Engineer: The target is an acetyltransferase-like isoleucine patch superfamily enzyme from Actinomycetes: MIRQHVRVHWPWKLKISDNVWIGVDAWLLNLEPISIGSNVCISQDAFLCTGSHDSMSVTFEFDNAPIVVEDGAWIAARATILRGVTIGAGAVVGATALVVKSVPAGAKVLAPPASVR

The starting design is a 69-residue minibinder: GGEPLATTIIKKKTGETAVVTFVDENSVEIDTNSNSLLIEILKTLRKIKEAAPGLSPKEIAEELKRRLN

Here is the predicted structure of the unmutated complex.
Amino acid sequence: MIRQHVRVHWPWKLKISDNVWIGVDAWLLNLEPISIGSNVCISQDAFLCTGSHDSMSVTFEFDNAPIVVEDGAWIAARATILRGVTIGAGAVVGATALVVKSVPAGAKVLAPPASVR
Amino acid sequence: GGEPLATTIIKKKTGETAVVTFVDENSVEIDTNSNSLLIEILKTLRKIKEAAPGLSPKEIAEELKRRLN
Repeated sequence: MIRQHVRVHWPWKLKISDNVWIGVDAWLLNLEPISIGSNVCISQDAFLCTGSHDSMSVTFEFDNAPIVVEDGAWIAARATILRGVTIGAGAVVGATALVVKSVPAGAKVLAPPASVR
Repeated sequence: GGEPLATTIIKKKTGETAVVTFVDENSVEIDTNSNSLLIEILKTLRKIKEAAPGLSPKEIAEELKRRLN
């Protein structure tokens, strides 16, 4: 038996369409709304963060903004999506990528490969 | 880390199960053996809040169990 453990802040601000998969340990932080279209895969340990990461108790001002994941998008394992980002239809976010700006439909955003010097 | 505000267990006739923990007024953790049940829980939580926005976490947990068990 494979168990999934998912963390959702403000689940009332989360809109999920049909045929969506959410992987184990994914974290959906809805300080602002997150909208997930149809046929979307959000893979293991992905983090969708509409605000400051792990600083909810800090007295500093937060720059919060919604996240939109459009139909057919694929967010691979351990990717991080920051506030205000739209992941365009059919776009692919590669494993471990840090996405700070919107991704056009059909585009791929990949993390830099590791290097040894 | 303190005590959760509410916890409920969802058991479907078809064998899918979930433990839904209301960590605080606005946070849930869902532990389940079924992605489809996970999505159903998330959609249902939104529907409950839309229909009855003043419910406490305990009342939401009870309503969730009623709708999904």

How does it sit?

Analyst: Every structure and outcome here is computed rather than measured. The binder's third strand pairs with the backbone of target Q4, V6 and V8. Its first helix covers a hydrophobic patch including target L14, I16 and I22, and reaches the target loop at P11 and W12.

Engineer: Take V28H and I30L, in that strand. Binder V28 pairs with target V8 and touches P11, while binder I30 pairs with target V6. Is this a predicted improvement or regression?

Analyst: A large improvement, and both replacements carry forward. The pairing persists, and H28 adds hydrogen bonds to the target backbone at V8 and H9, plus contact with W12. That may anchor the loop, though L30 could also contribute.

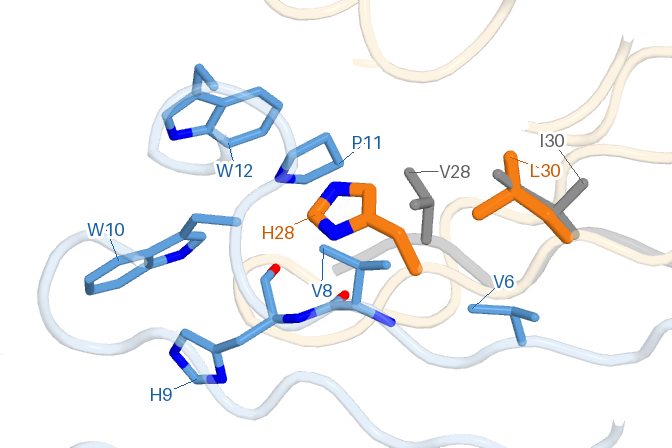
V28H and I30L near target V6, V8, H9 and W12, with old side chains gray, new ones orange and target residues blue. Each close-up shows one of several predicted models, with close polar atoms joined by dashes; some don't hold up in repeat predictions, and the text doesn't count them.

Engineer: Are L30A and D31E predicted to strengthen or weaken binding? L30 pairs with target V6, and D31 hydrogen-bonds to target H5.

Analyst: To weaken it greatly. A30 keeps the pairing and E31 forms a salt bridge with target R3, but binder H28 loses its bond to target H9. Alanine may leave too little hydrophobic bulk.

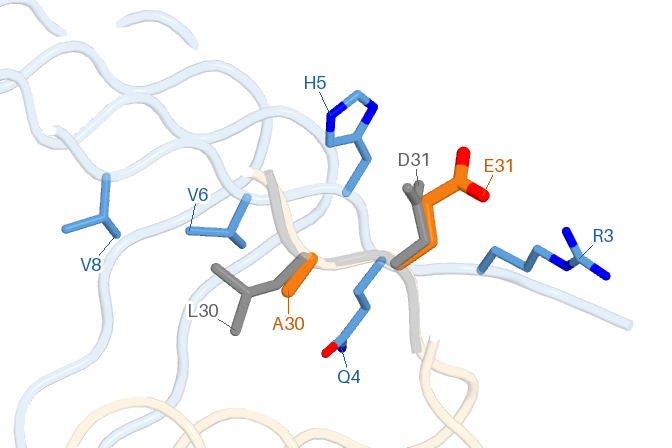
L30A and D31E near target R3, H5 and V6.

Engineer: Do D31E, I39P and R46K tighten or loosen the modelled complex? D31 meets target H5; on the helix, I39 covers target I16, V20 and I22, and R46 meets target W12 and K15.

Analyst: They loosen it sharply, leaving no reliable placement. Proline may distort the helix, but its effect isn't isolated.

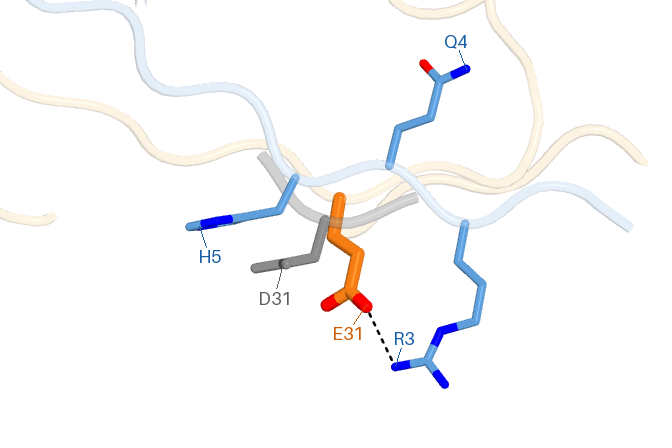
D31E near target R3, Q4 and H5.

Engineer: Do T32Y and R46L strengthen the predicted hold? T32 pairs with target Q4, and R46 bonds to the backbone of target W12, near the like-charged K15.

Analyst: No, it gets far weaker. The binder's position is too uncertain for contacts to explain why.

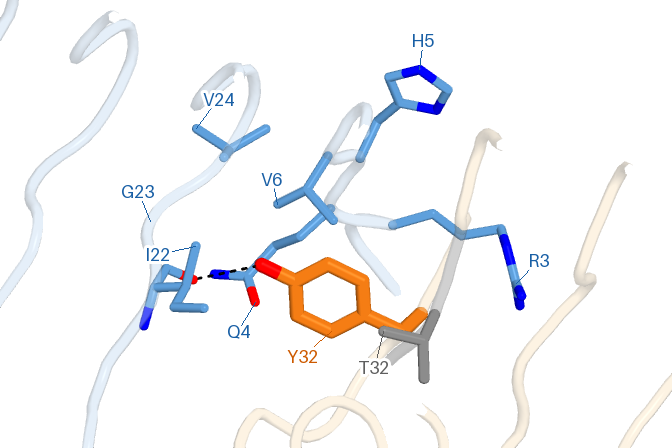
T32Y near target Q4, V6 and I22.

Engineer: Now take T32Y and R46L with I39K, replacing the isoleucine against target I16, V20 and I22. Is predicted binding worse than in the best design so far?

Analyst: No, it is better, and all three carry forward. Y32 rests against target Q4, L46 against target W12, and K39 touches target I16 and S17 while forming a salt bridge with D18. Only I39K separates this from the previous design, so it makes the difference in this background, plausibly through that charge pair.

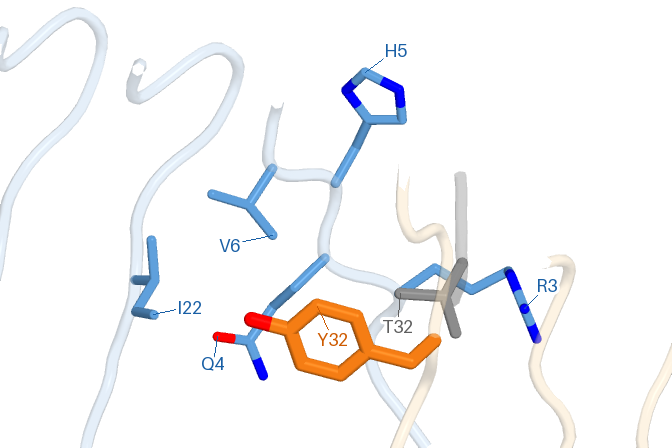
T32Y near target R3, Q4 and V6.

Engineer: Are D31N and N33E an improvement or a regression in predicted binding? D31 now has a salt bridge with target R3, and loop residue N33 touches target M1 and R3.

Analyst: A large regression. N31 touches only target H5, and E33 only target M1. Losing their hold on the arginine is a likely cause.

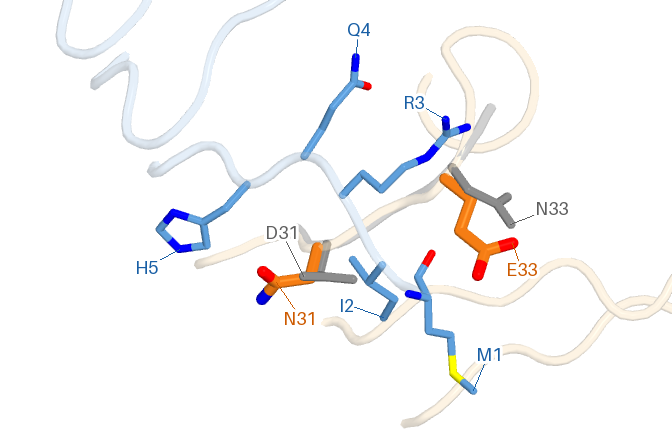
D31N and N33E near target M1, R3 and H5.

Engineer: Should E25I, Y32A and L38F be expected to strengthen or weaken binding? Loop residue E25 grazes target W10, Y32 meets target Q4, and helix residue L38 meets target I16.

Analyst: To weaken it greatly, with no dependable arrangement. Alanine may leave a gap, or phenylalanine may crowd the helix face.

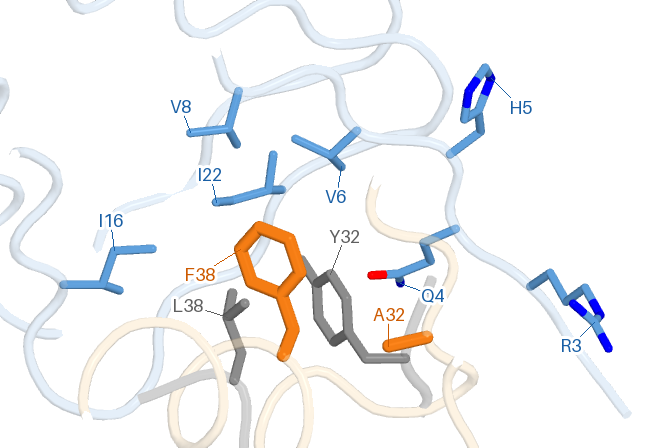
Y32A and L38F near target Q4, V6 and I16.

Engineer: Do E16Q, N33T and K39A tighten or loosen the computed complex? E16, in the second strand, touches target M1; N33 touches target M1 and R3; K39 bridges to target D18.

Analyst: They loosen it considerably. T33 keeps both partners, but Q16 has no stable one and A39 retains only target I16. The missing salt bridge may matter.

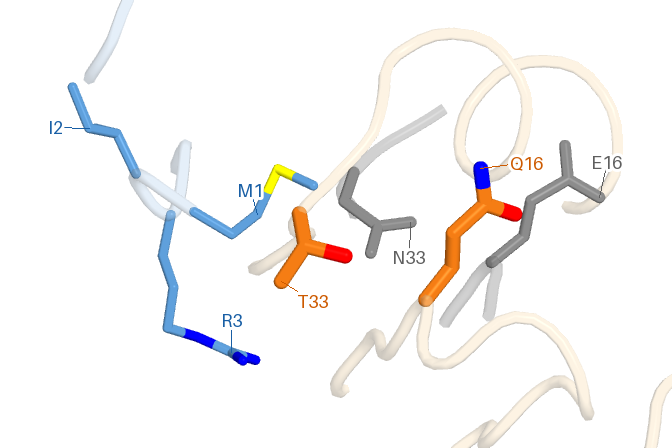
E16Q and N33T near target M1, I2 and R3.

Engineer: Do N26L, D31T and L46V strengthen the modelled grip? Loop residue N26 bonds to target H9 and W10, D31 to target R3, and L46 rests on target W12.

Analyst: No, it gets much weaker, and the placement is uncertain. Leucine's side chain cannot hydrogen-bond, threonine lacks charge and valine has less reach; any could contribute.

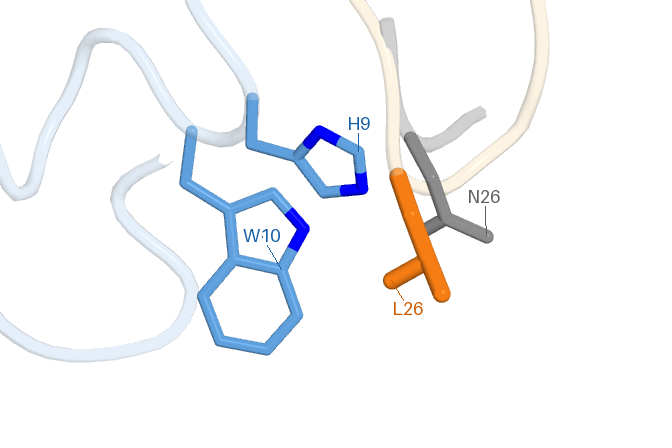
N26L near target H9 and W10.

Engineer: Is a design with E25M and H28R predicted to bind worse? E25 brushes target W10, while H28 bonds to target V8 and H9 and lies against P11 and W12.

Analyst: Yes, far worse, with no trustworthy pose. Long, flexible arginine may fit that loop less well than a compact ring.

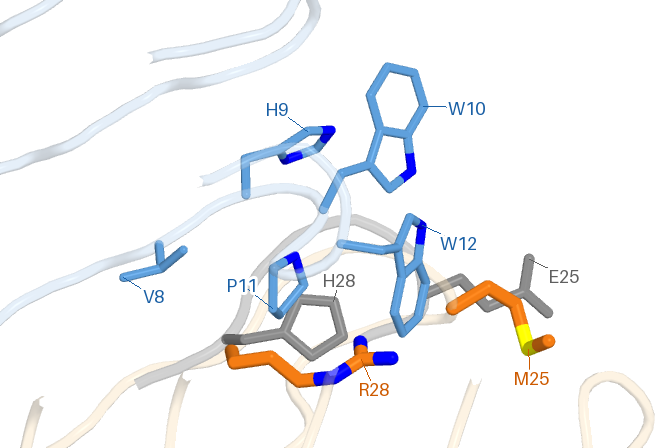
E25M and H28R near target H9, W10, P11 and W12.

Engineer: Would T17S, S27W and L45K improve predicted binding or set it back? T17 bonds to target R3, S27 skims target R7 through H9, and L45 covers target P11.

Analyst: They set it far back, and no clear docking emerges. Tryptophan may crowd the strand, or lysine may put charge on a nonpolar contact.

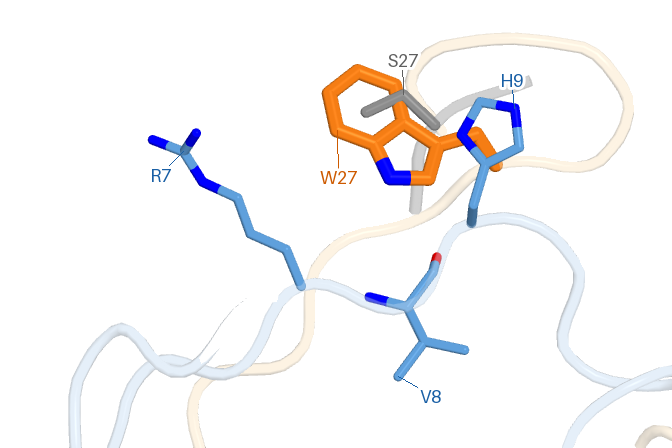
S27W near target R7, V8 and H9.

Engineer: Are L38I and L42V predicted to strengthen or weaken binding? Both helix leucines touch target I16, and L42 also reaches target P11 and L14.

Analyst: To weaken it greatly. I38 makes no lasting contact, and V42 keeps only target L14. These beta-branched side chains seem to lack leucine's reach.

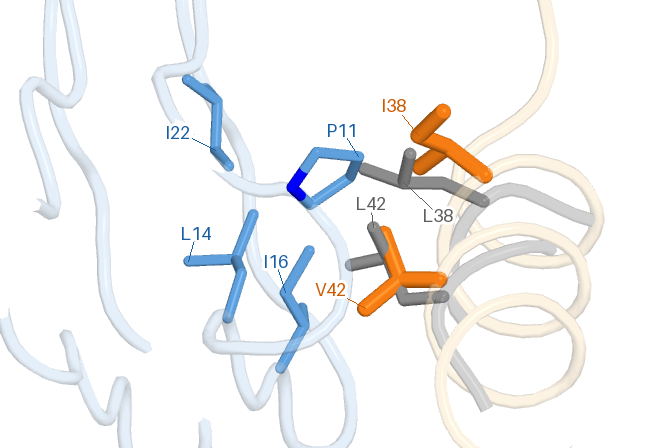
L38I and L42V near target P11, L14 and I16.

Engineer: In the model, do E16D and L30M tighten or loosen the complex? E16 touches target M1, and L30 now nestles against target V6 and V8.

Analyst: They loosen it. D16 loses steady contact, and M30 keeps its backbone pairing but shifts its side chain to target P11. Either loss of packing could be responsible.

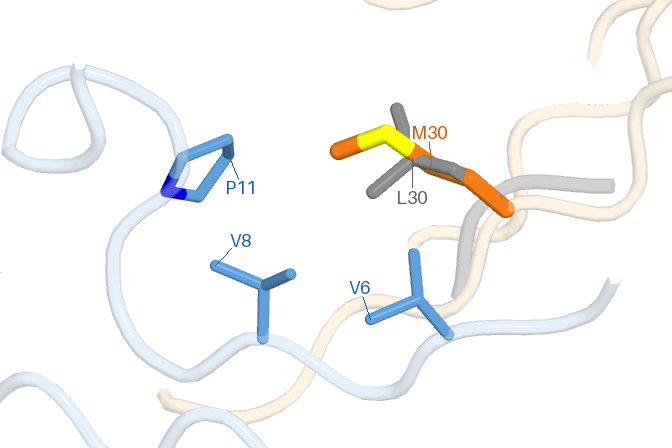
L30M near target V6, V8 and P11.

Engineer: Do E16P and N35H strengthen the predicted hold? E16 meets target M1, and helix residue N35 bonds to the target backbone at S17 and V20.

Analyst: No, it gets far weaker. H35 keeps those bonds and adds contact with target I16 and D18, while P16 loses its partner. Proline may disrupt its strand, but the contacts don't settle the cause.

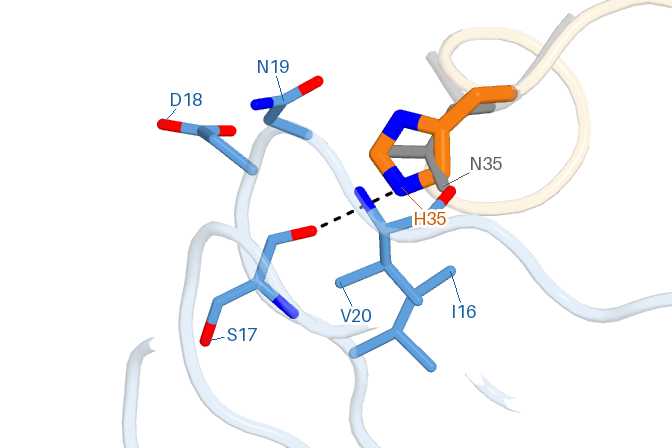
N35H near target I16, S17, D18 and V20.

Engineer: Is computed binding worse with E16L, E29I and K39N? E16 touches target M1, E29 touches target H5, and K39 bridges to target D18.

Analyst: Yes, much worse. I29 keeps its partner, L16 has no steady one, and N39 touches only target I16. Binder D31 also loses its bridge to target R3, so lost charge pairing is a plausible reason.

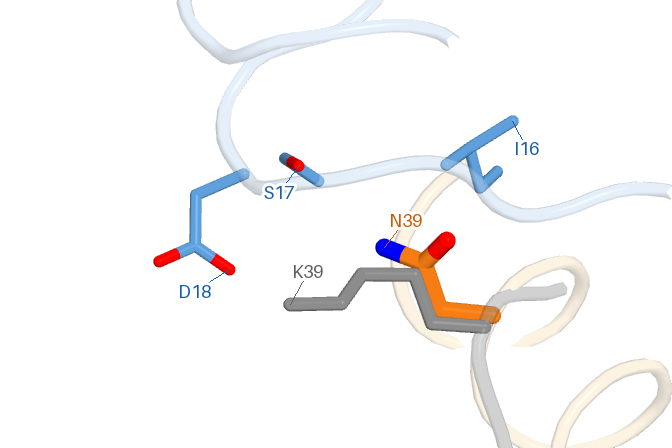
K39N near target I16, S17 and D18.

Engineer: Are E29V, K39R and L42V a predicted improvement or regression? E29 meets target H5, K39 bridges to target D18, and L42 covers target P11, L14 and I16.

Analyst: A large regression. V29 keeps its contact and R39 the bridge, but V42 no longer reaches target P11. The charge pair is apparently not enough, perhaps because the packing is thinner.

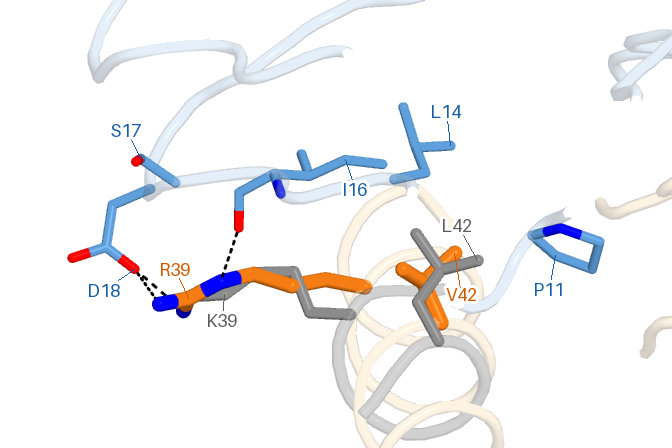
K39R and L42V near target P11, L14, I16 and D18.

Engineer: Are E25A, L30I and L38M expected to strengthen or weaken binding? E25 grazes target W10, L30 meets target V6 and V8, and L38 meets target I16.

Analyst: To weaken it greatly, with no reliable pose. Both leucine positions stay hydrophobic, so shape may matter, although E25A could contribute.

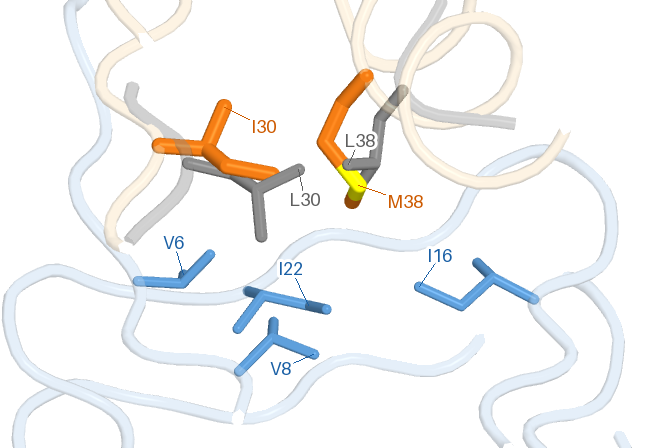
L30I and L38M near target V6, V8 and I16.

Engineer: Do A18D, L30N and Y32Q tighten or loosen the modelled complex? A18, in the second strand, brushes target R3; L30 meets target V6 and V8; Y32 meets target Q4.

Analyst: They loosen it sharply, and the binder's position is unresolved. Polar side chains may be costly where nonpolar or aromatic ones sat.

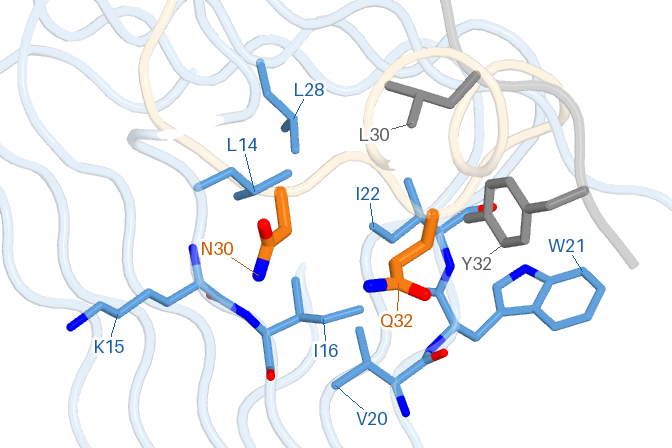
L30N and Y32Q laid onto the earlier design's pose, with target L14, I16, V20 and I22.

Engineer: Is predicted binding worse with K39R and L42A? K39 bridges to target D18, and L42 spans target P11, L14 and I16.

Analyst: Yes, far worse, with no dependable placement. Arginine can keep the bridge, as seen earlier, so a hollow left by alanine is the likelier cause, though it isn't tested alone.

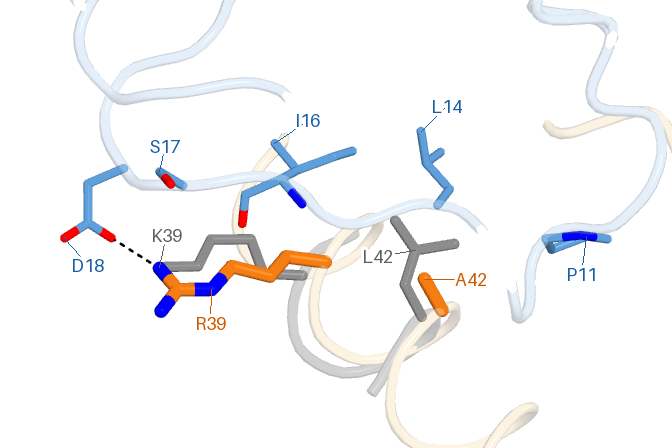
K39R and L42A near target P11, L14, I16 and D18.

Engineer: Which design is best overall?

Analyst: The one carrying V28H, I30L, T32Y, I39K and R46L, predicted to bind far better than the start, with a confidently modelled interface: GGEPLATTIIKKKTGETAVVTFVDENSHELDYNSNSLLKEILKTLLKIKEAAPGLSPKEIAEELKRRLN

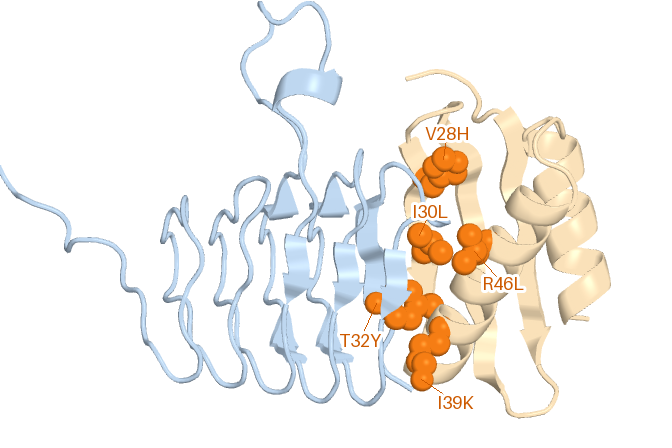
The whole final complex, with the target pale blue, the binder pale orange and side chains that differ from the start as orange spheres.

Engineer: What does this target want from a binder?

Analyst: The predictions favor a strand paired with target Q4, V6 and V8. Along it, they favor histidine at binder position 28 to bond to the target loop, leucine at 30 against the target valines, aspartate at 31 facing target R3, and tyrosine at 32 when lysine occupies 39. On the helix, that lysine reaches target D18, while leucines at 38, 42, 45 and 46 cover target I16, L14, P11 and W12.

They disfavor shortening or reshaping those leucines, removing either salt bridge, and putting proline in a strand or helix. Because the replacements come in groups, most of these single-position preferences remain inferences.